# Fitting a nanobody to a Rhizobium DUF1036 protein

A tryptophan sits on a loop of the target, a DUF1036 domain-containing protein from Rhizobium, with lysines close by and hydrophobic side chains on the neighbouring strands. The binder edited against this site is a nanobody (VHH). Every structure and binding outcome here comes from computation rather than experiment.

Target sequence: MKSLAITCLSTLMLMPSLGLTETLGEADIRRDIIGKTVYLSTPVGGELPLIFRSSGTVDGNGQAIGLGRYVKPSDTGQWWIDANRLCQKFQSWNKGKPMCFELERAGANTIKWTRDNGKTGVARIGD

Starting nanobody: DVQLVESGGGLVQPGGSLRLSCAASGFTLSTYFMGWFRQAPGKEREFIGAIVPGSDFTYYAISERGRFTISRDNSKNTLYLQMNSLRPEDTAVYYCAADKRSNIFEIFDDDLDYWGQGTLVTVSS

A model of the two together, with the target as the first chain:
């Protein structure tokens, strides 16, 4: 007397890896971008840092690209998330108009962005 | 009535040179950020280089390093692009553009207020 074979068939549910899941949604943006500095690559070489603060403020400081003498490289603004896009509006950059970015993961600390005007580029996520 | 008119495009063989002109009217060219851009068939318009207002300082896209030179003649209110060592990949419509309020970010985004109609450059053997 004793036959209790509980066969626990553990079904290992592997989440499907879809190429379409590389796009950053709202949760990904809040986790990976907010509280970080995003370094935009520029056509003239160098990087333009954008600091996305949890307060909803974004600061841009292009002094690192060495043009601060001739152009206004720095600005501040607000960010928000709309339809899984990272949006921002600066006081003077982009003539004070909003700009919204769809983000894709391109590496461990690299994103590809697509702006609402069709332009594309890459950025590095730093600390 | 701000106007920019590009000229000097045409057919040129690989390794050749070409000088483009951008005649400005309705504003004093030296008081504006002025830039050169190009668009090849099926590609995004790309930044070539710019000259800052009130200065002879010029800056260029990294891809154009050493081949292209921007200059300005204030007496003719005209911007120039000297292109040397031309390659088939340089085939594009070339545009000049101007903006009084630009910072460098707006120039990189093609968000300048005034644009010329473009001049076609064809580099072919």
């Amino acid at each position: 007397m004793k036959s209790l074979a509980i066969t626990c068939l553990s079904t290992l549910m592997l989440m499907p890896s879809l190429g379409l899941t590389e796009t950053l949604g709202e949760a990904d943006i809040r986790r990976d971008i907010i509280g970080k500095t995003v370094y935009l690559s520029t056509p003239v070489g160098g990087e333009l840092p954008l600091i996305f603060r949890s307060s909803g403020t974004v600061d841009g400081n292009g002094q690192a690209i060495g043009l601060g003498r001739y152009v206004k490289p720095s600005d501040t603004g607000q960010w928000w998330i709309d339809a899984n896009r990272l949006c921002q509006k600066f006081q003077s950059w982009n003539k004070g108009k909003p700009m919204c970015f769809e983000l894709e993961r391109a590496g461990a600390n690299t994103i590809k962005w697509t702006r609402d005007n069709g332009k594309t580029g890459v950025a590095r996520i730093g600390d | 009535d701000v106007q920019l008119v590009e000229s000097g495009g045409g057919l040129v063989q690989p390794g050749g040179s070409l000088r483009l002109s951008c005649a400005a009217s309705g504003f004093t060219l030296s008081t504006y950020f002025m830039g050169w851009f190009r668009q090849a068939p099926g590609k995004e318009r790309e930044f070539i280089g710019a000259i800052v207002p009130g200065s002879d300082f010029t800056y260029y896209a990294i891809s154009e390093r050493g081949r292209f030179t921007i200059s300005r003649d204030n007496s003719k209110n005209t911007l120039y692009l000297q292109m040397n060592s031309l390659r088939p990949e340089d085939t594009a419509v070339y545009y000049c553009a101007a903006d009084k309020r630009s910072n460098i970010f707006e120039i990189f985004d093609d968000d300048l207020d005034y644009w010329g109609q473009g001049t076609l450059v064809t580099v072919s053997s």

Numbering runs sequentially along each chain, without an antibody scheme, which makes the tryptophan target W93. Target residues are always identified as such, and all others belong to the binder. Each step edits the working design, meaning the best so far, and is compared with it.

## 1. N103D

What is the expected effect of N103D, in CDR3, on binding?

Result: Little effect is expected, and the edit is not kept. N103 rests against target W93. Aspartate, similar in shape, preserves that contact and adds a hydrogen bond to the backbone of target N94. Meanwhile F33 loses target V71 and E106 stops packing against target K95, which may offset the gain.

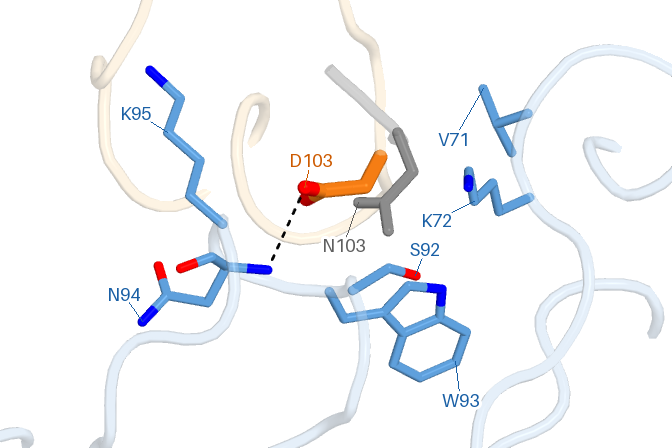
N103D, with the old side chain gray, the new one orange, and target residues including W93, N94 and K95 blue. The close-ups each come from a single predicted structure, whose polar contacts are dashed; a bond that most other predictions lack is treated as absent in the text.

## 2. N103F

Does the N103F variant retain, exceed or fall short of the binding of the working design?

Result: It roughly retains the predicted binding and is not kept. Phenylalanine gives up target W93 without finding a stable partner, and F105 and F108 lose target M99 and T42, respectively. In this pose, position 103 appears to contribute little.

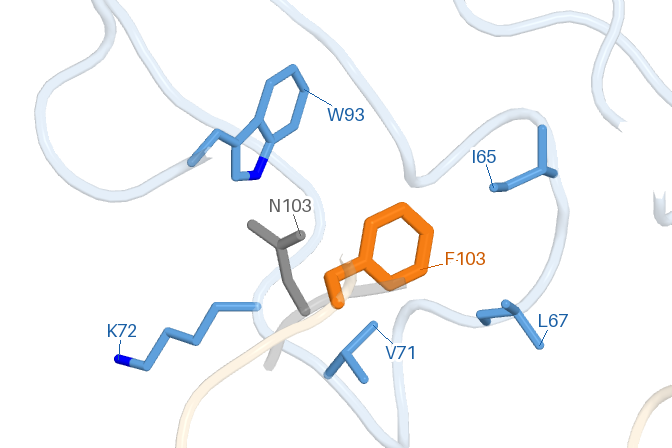
N103F among target I65, L67, V71, K72 and W93.

## 3. Y59M+R101I

In which direction does Y59M+R101I shift affinity?

Result: In neither; predicted affinity is about the same, and the working design stands. In CDR2, methionine keeps the contact of Y59 with target V44 and also reaches target L67, which F57 releases. In CDR3, isoleucine removes a positive charge near target K95, but also the arginine's packing against that lysine. Reduced repulsion and lost packing may cancel, though the paired edits cannot be judged separately.

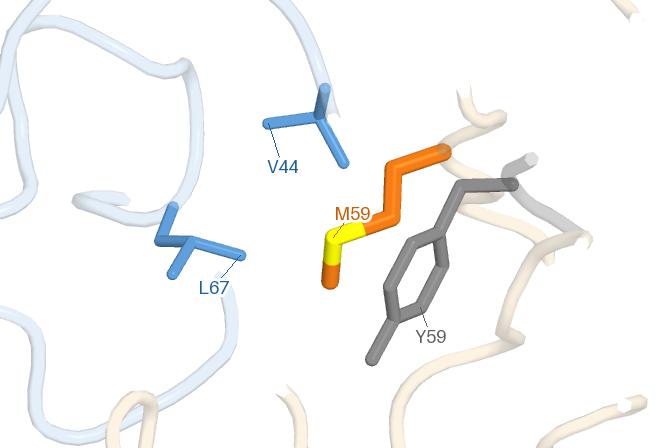
Y59M beside target V44 and L67.

## 4. F57Y+Y59I

True or false: the F57Y+Y59I variant binds less tightly than the working design?

Result: False; modelled binding is roughly equal, and neither CDR2 edit is kept. Tyrosine at 57 stays against target Y70 but loses target L67, while isoleucine at 59 touches both target V44 and L67. The same hydrophobic patch remains covered, which may be why so little changes.

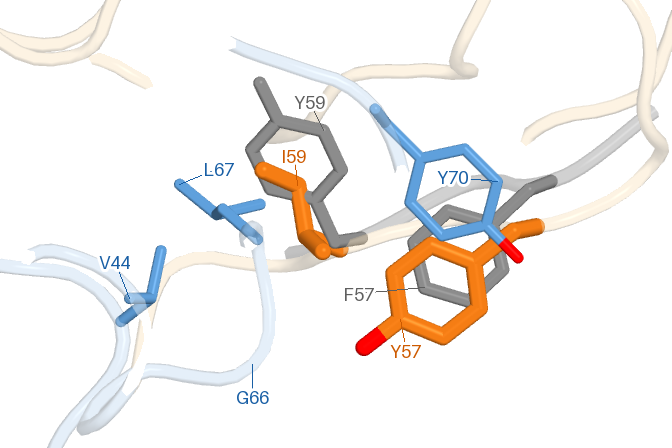
F57Y+Y59I with target V44, G66, L67 and Y70.

## 5. F57M+D109P

What does F57M+D109P do to affinity?

Result: It reduces predicted affinity, and the pair is dropped. Beforehand, F57 lies against target L67 and Y70, and D109 in CDR3 forms a salt bridge with target R115. The variant cannot be placed reliably on the target, so its contacts are unknown. Losing the aromatic ring, losing the charge or restricting the loop with proline could each contribute.

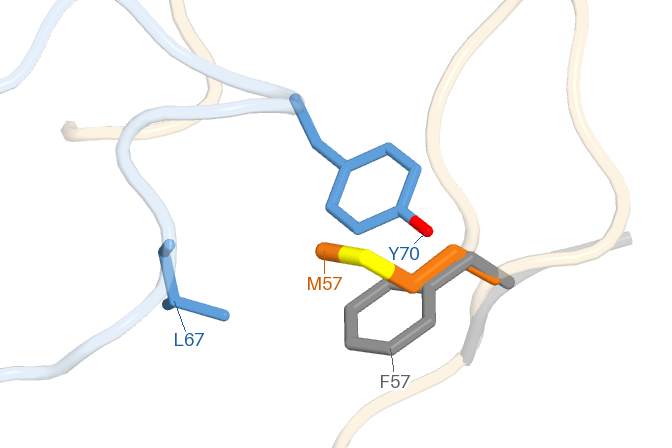
F57M laid onto the earlier design's pose, near target L67 and Y70.

## 6. D99K

What effect on binding should be expected from D99K, in CDR3?

Result: It is expected to diminish binding and is not kept. D99 forms a salt bridge with target K95, whereas the variant has no dependable binding geometry. A plausible cause is that lysine turns an attraction into a repulsion between positive charges.

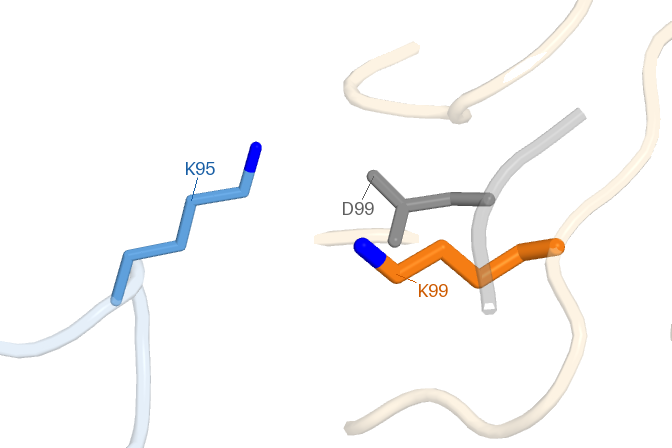
D99K and target K95.

## 7. Y59I+I104L

Does Y59I+I104L match, exceed or fall short of the working design's binding?

Result: It about matches the predicted binding, so the working design stays. Position 59 trades target V44 for target L67. In CDR3, I104 touches target I65 and V71, while leucine touches target L48, I65 and L67. This greasy surface seems to accept several arrangements of aliphatic side chains.

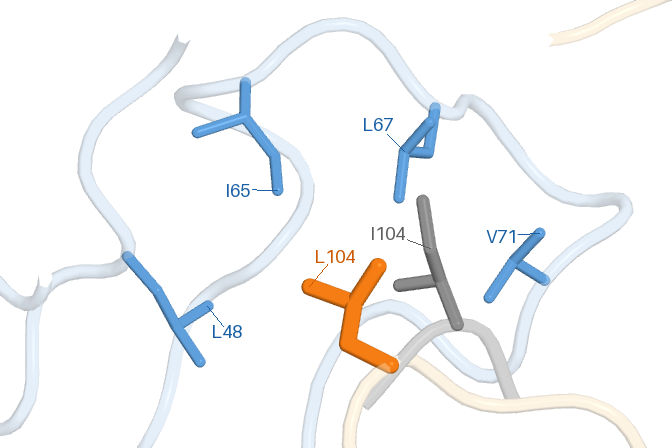
I104L among target L48, I65, L67 and V71.

## 8. Y59W+E106N

Which way does Y59W+E106N move affinity?

Result: Neither way; computed affinity is essentially unchanged, and the pair is not kept. The larger ring at 59 extends from target V44 to target L67 and V71. In CDR3, asparagine gives up the contacts of E106 with target N94 and K95. D109 also loses its salt bridge to target R115, while D110 gains a hydrogen bond to target N117. These gains and losses may balance.

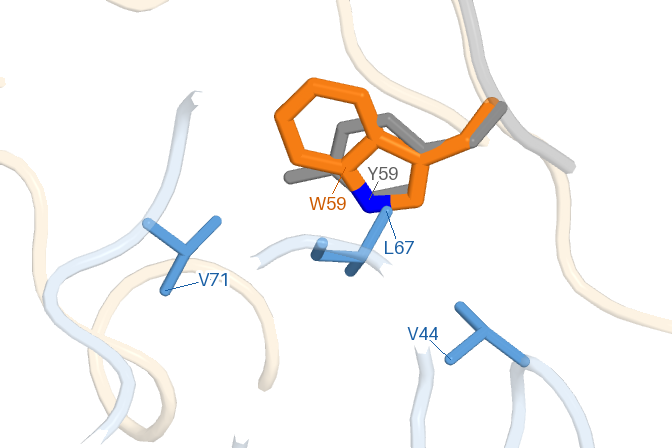
Y59W with target V44, L67 and V71.

## 9. D99E

What happens to affinity with D99E?

Result: Predicted affinity is left about where it was, and D99 stays. The longer glutamate only grazes target K95, while framework residue E44 gains a salt bridge with target K119. Read alongside D99K, this suggests that avoiding a positive charge at 99 matters more than preserving that exact salt bridge.

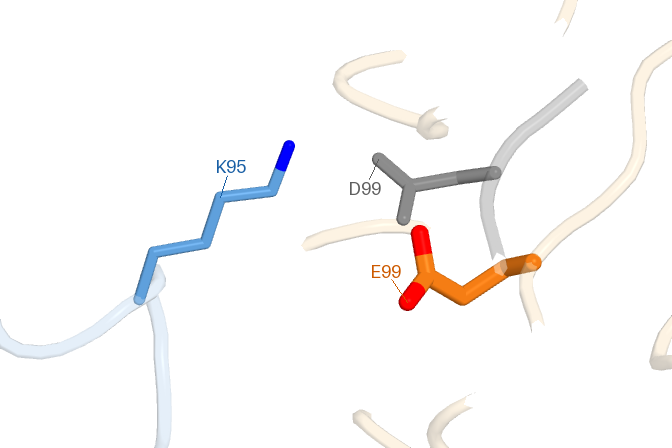
D99E and target K95.

## 10. D99P+D111Y

True or false: the D99P+D111Y variant binds less tightly than the working design?

Result: True; it is predicted to bind far less tightly and is dropped. In the working design, D99 pairs with target K95, and D111, also in CDR3, makes a backbone hydrogen bond to that lysine and a salt bridge with target K97. No trustworthy pose emerges for the variant. Removing both acids beside these lysines is a likely cost, and proline may also distort the loop, but neither edit is isolated.

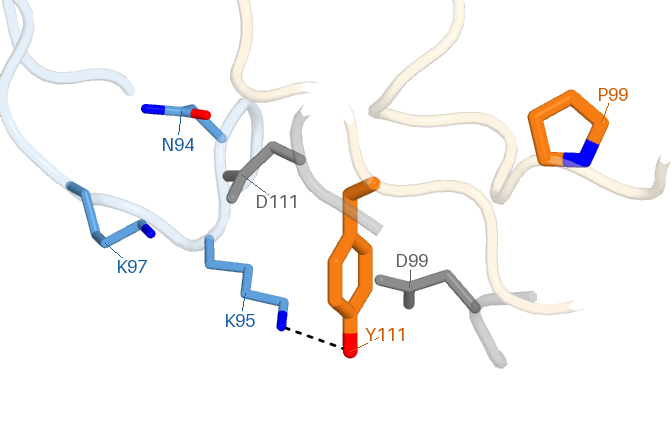
D99P+D111Y with target N94, K95 and K97.

## 11. S102T+L112F

How is S102T+L112F, in CDR3, expected to affect binding?

Result: It is expected to enhance binding, and both edits enter the working design. S102 has no regular partner, but T102 makes a backbone-to-backbone hydrogen bond with target K72. I104 now does the same and also meets target P73. L112 only brushes target K95, and F112 has no lasting target contact. Since the new hydrogen bonds involve the main chain, the pair may act by changing the loop's shape. Neither edit can be credited alone.

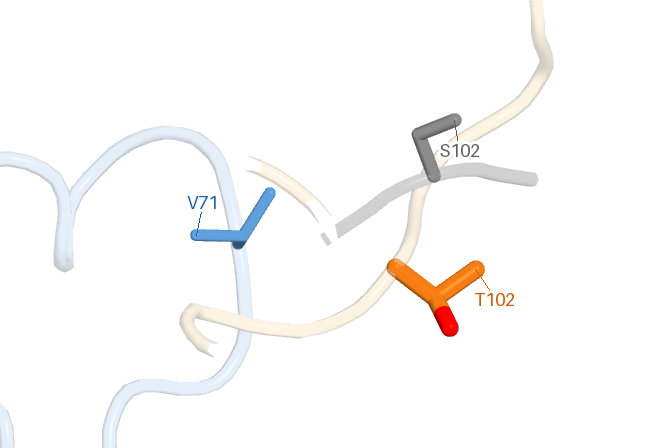
S102T near target V71, with the old binder laid onto the new pose.

## 12. E106M

Does the E106M variant retain, exceed or fall short of the working design's binding?

Result: It exceeds it in predicted binding, and E106M is carried forward. By this stage E106 has no steady contact with the target, and methionine makes none either. Elsewhere, Y59 regains target V44, R101 returns to target K95, and I107 loses target L67. The contacts do not explain the improvement.

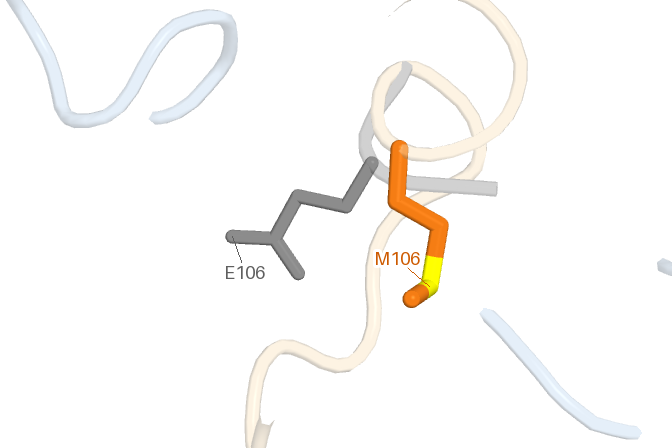
E106M, with no target residue close enough to be drawn.

## 13. F105I

In which direction does F105I, in CDR3, shift affinity?

Result: Upward; predicted affinity rises, and F105I joins the working design. F105 lies against target W93, N94 and M99. With isoleucine the pose shifts, and the side chain sits among target L48, I65, P73 and W93. F57 and Y59 both reach target V71, and R101 hydrogen-bonds to the backbone of target S92, although T102 loses its bond to target K72. The smaller, branched side chain may let the loop settle more snugly into the hydrophobic surface.

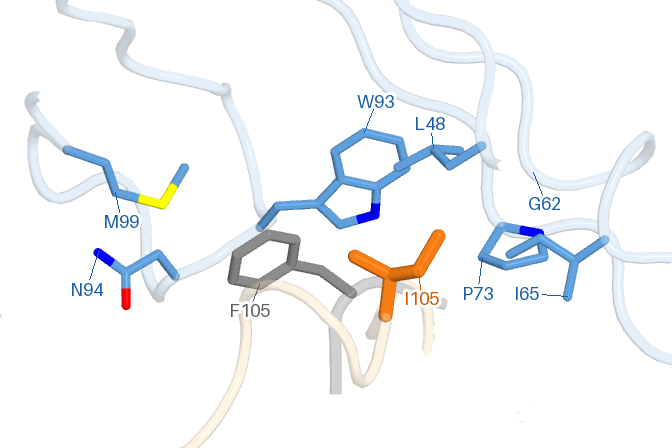
F105I with target residues including L48, I65, P73, W93 and M99.

## 14. N103V+I105F

True or false: the N103V+I105F variant binds less tightly than the working design?

Result: True; modelled binding is far weaker, and the pair is dropped. In the shifted pose, N103 hydrogen-bonds to target W93 and the backbone of target S74, while its own backbone bonds to target S92. The variant has no reliable placement. I105F undoes the previous step, but that earlier design does adopt a pose with F105, so valine probably adds to the damage. Aspartate and phenylalanine are tolerated at 103 in the starting design, suggesting that the cost depends on the remodelled loop or on valine's branched shape.

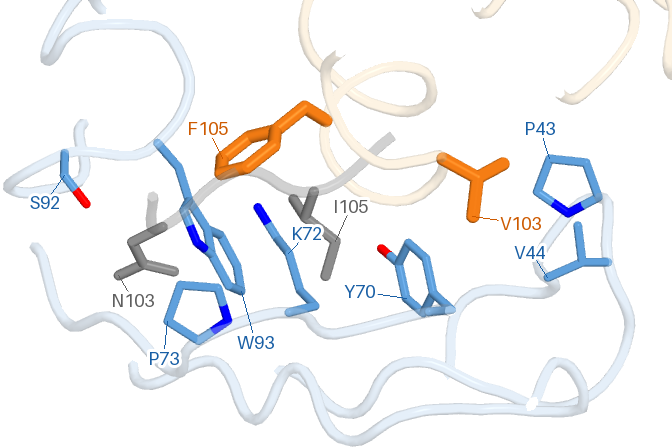
N103V+I105F with target residues including K72, P73, S92 and W93.

## 15. F108Q

What does F108Q, in CDR3, do to affinity?

Result: It sharply reduces predicted affinity, and F108 stays. The phenylalanine nestles among target L40, L48, F90, W93, M99 and F101, with a backbone hydrogen bond to target R115. Glutamine merely skims target W113, R115 and K119, and the pose shifts. A polar amide is presumably a poor substitute for an aromatic ring in so hydrophobic a pocket.

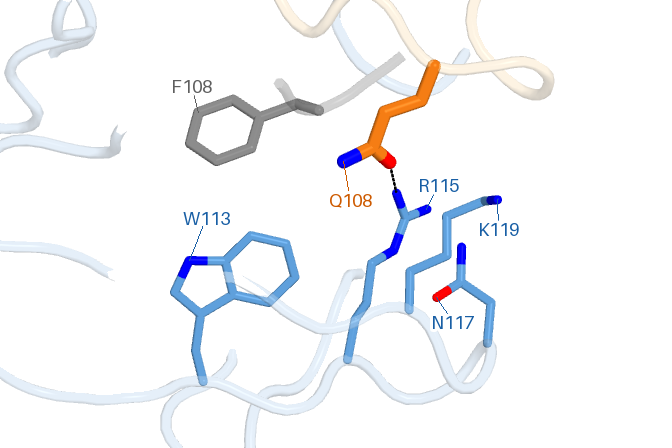
F108Q near target W113, R115, N117 and K119, with the old binder laid onto the new pose.

## The resulting design

The best design carries S102T+F105I+E106M+L112F. It is predicted to bind far better than the starting nanobody, and its interface is modelled with confidence.

Final sequence: DVQLVESGGGLVQPGGSLRLSCAASGFTLSTYFMGWFRQAPGKEREFIGAIVPGSDFTYYAISERGRFTISRDNSKNTLYLQMNSLRPEDTAVYYCAADKRTNIIMIFDDDFDYWGQGTLVTVSS

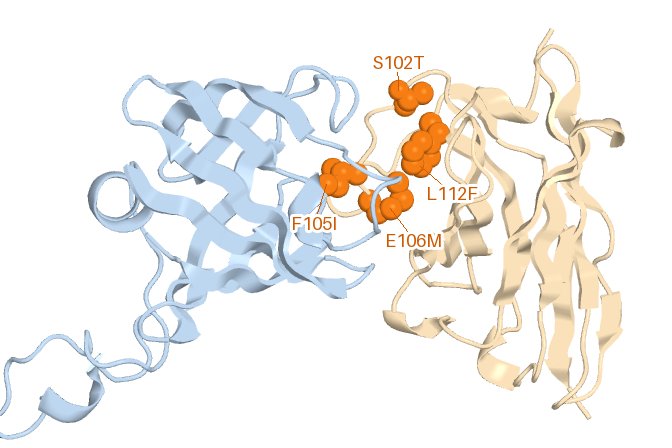
The whole final complex, with the target pale blue, the binder pale orange, and side chains that differ from the start as orange spheres.

## What this target wants

The predictions favor a CDR3 that brings hydrophobic side chains to the surface around target W93. They point to an aromatic ring at 108 and to isoleucine over phenylalanine at 105, with I107 covering target L40, T42, P43 and W113. In the final pose, the small polar N103 supplies hydrogen bonds beside this core. T102 with F112, and M106, are also favored, possibly through indirect effects on the loop.

Around the core, the predictions favor acids facing the lysines: D99 and D113 at target K95, and D111 at target K97. In CDR2, F57 and Y59 together cover target V44, L67, Y70 and V71, and position 59 appears to tolerate varied hydrophobic side chains, at least in paired edits of the starting design.

The predictions argue against a positive charge at 99 and a polar side chain such as glutamine at 108. They also disfavor N103V+I105F and both pairs that replace a CDR3 acid with proline, although proline's own share is unknown. A new contact often comes with a loss elsewhere, so an edit is best judged across the whole interface.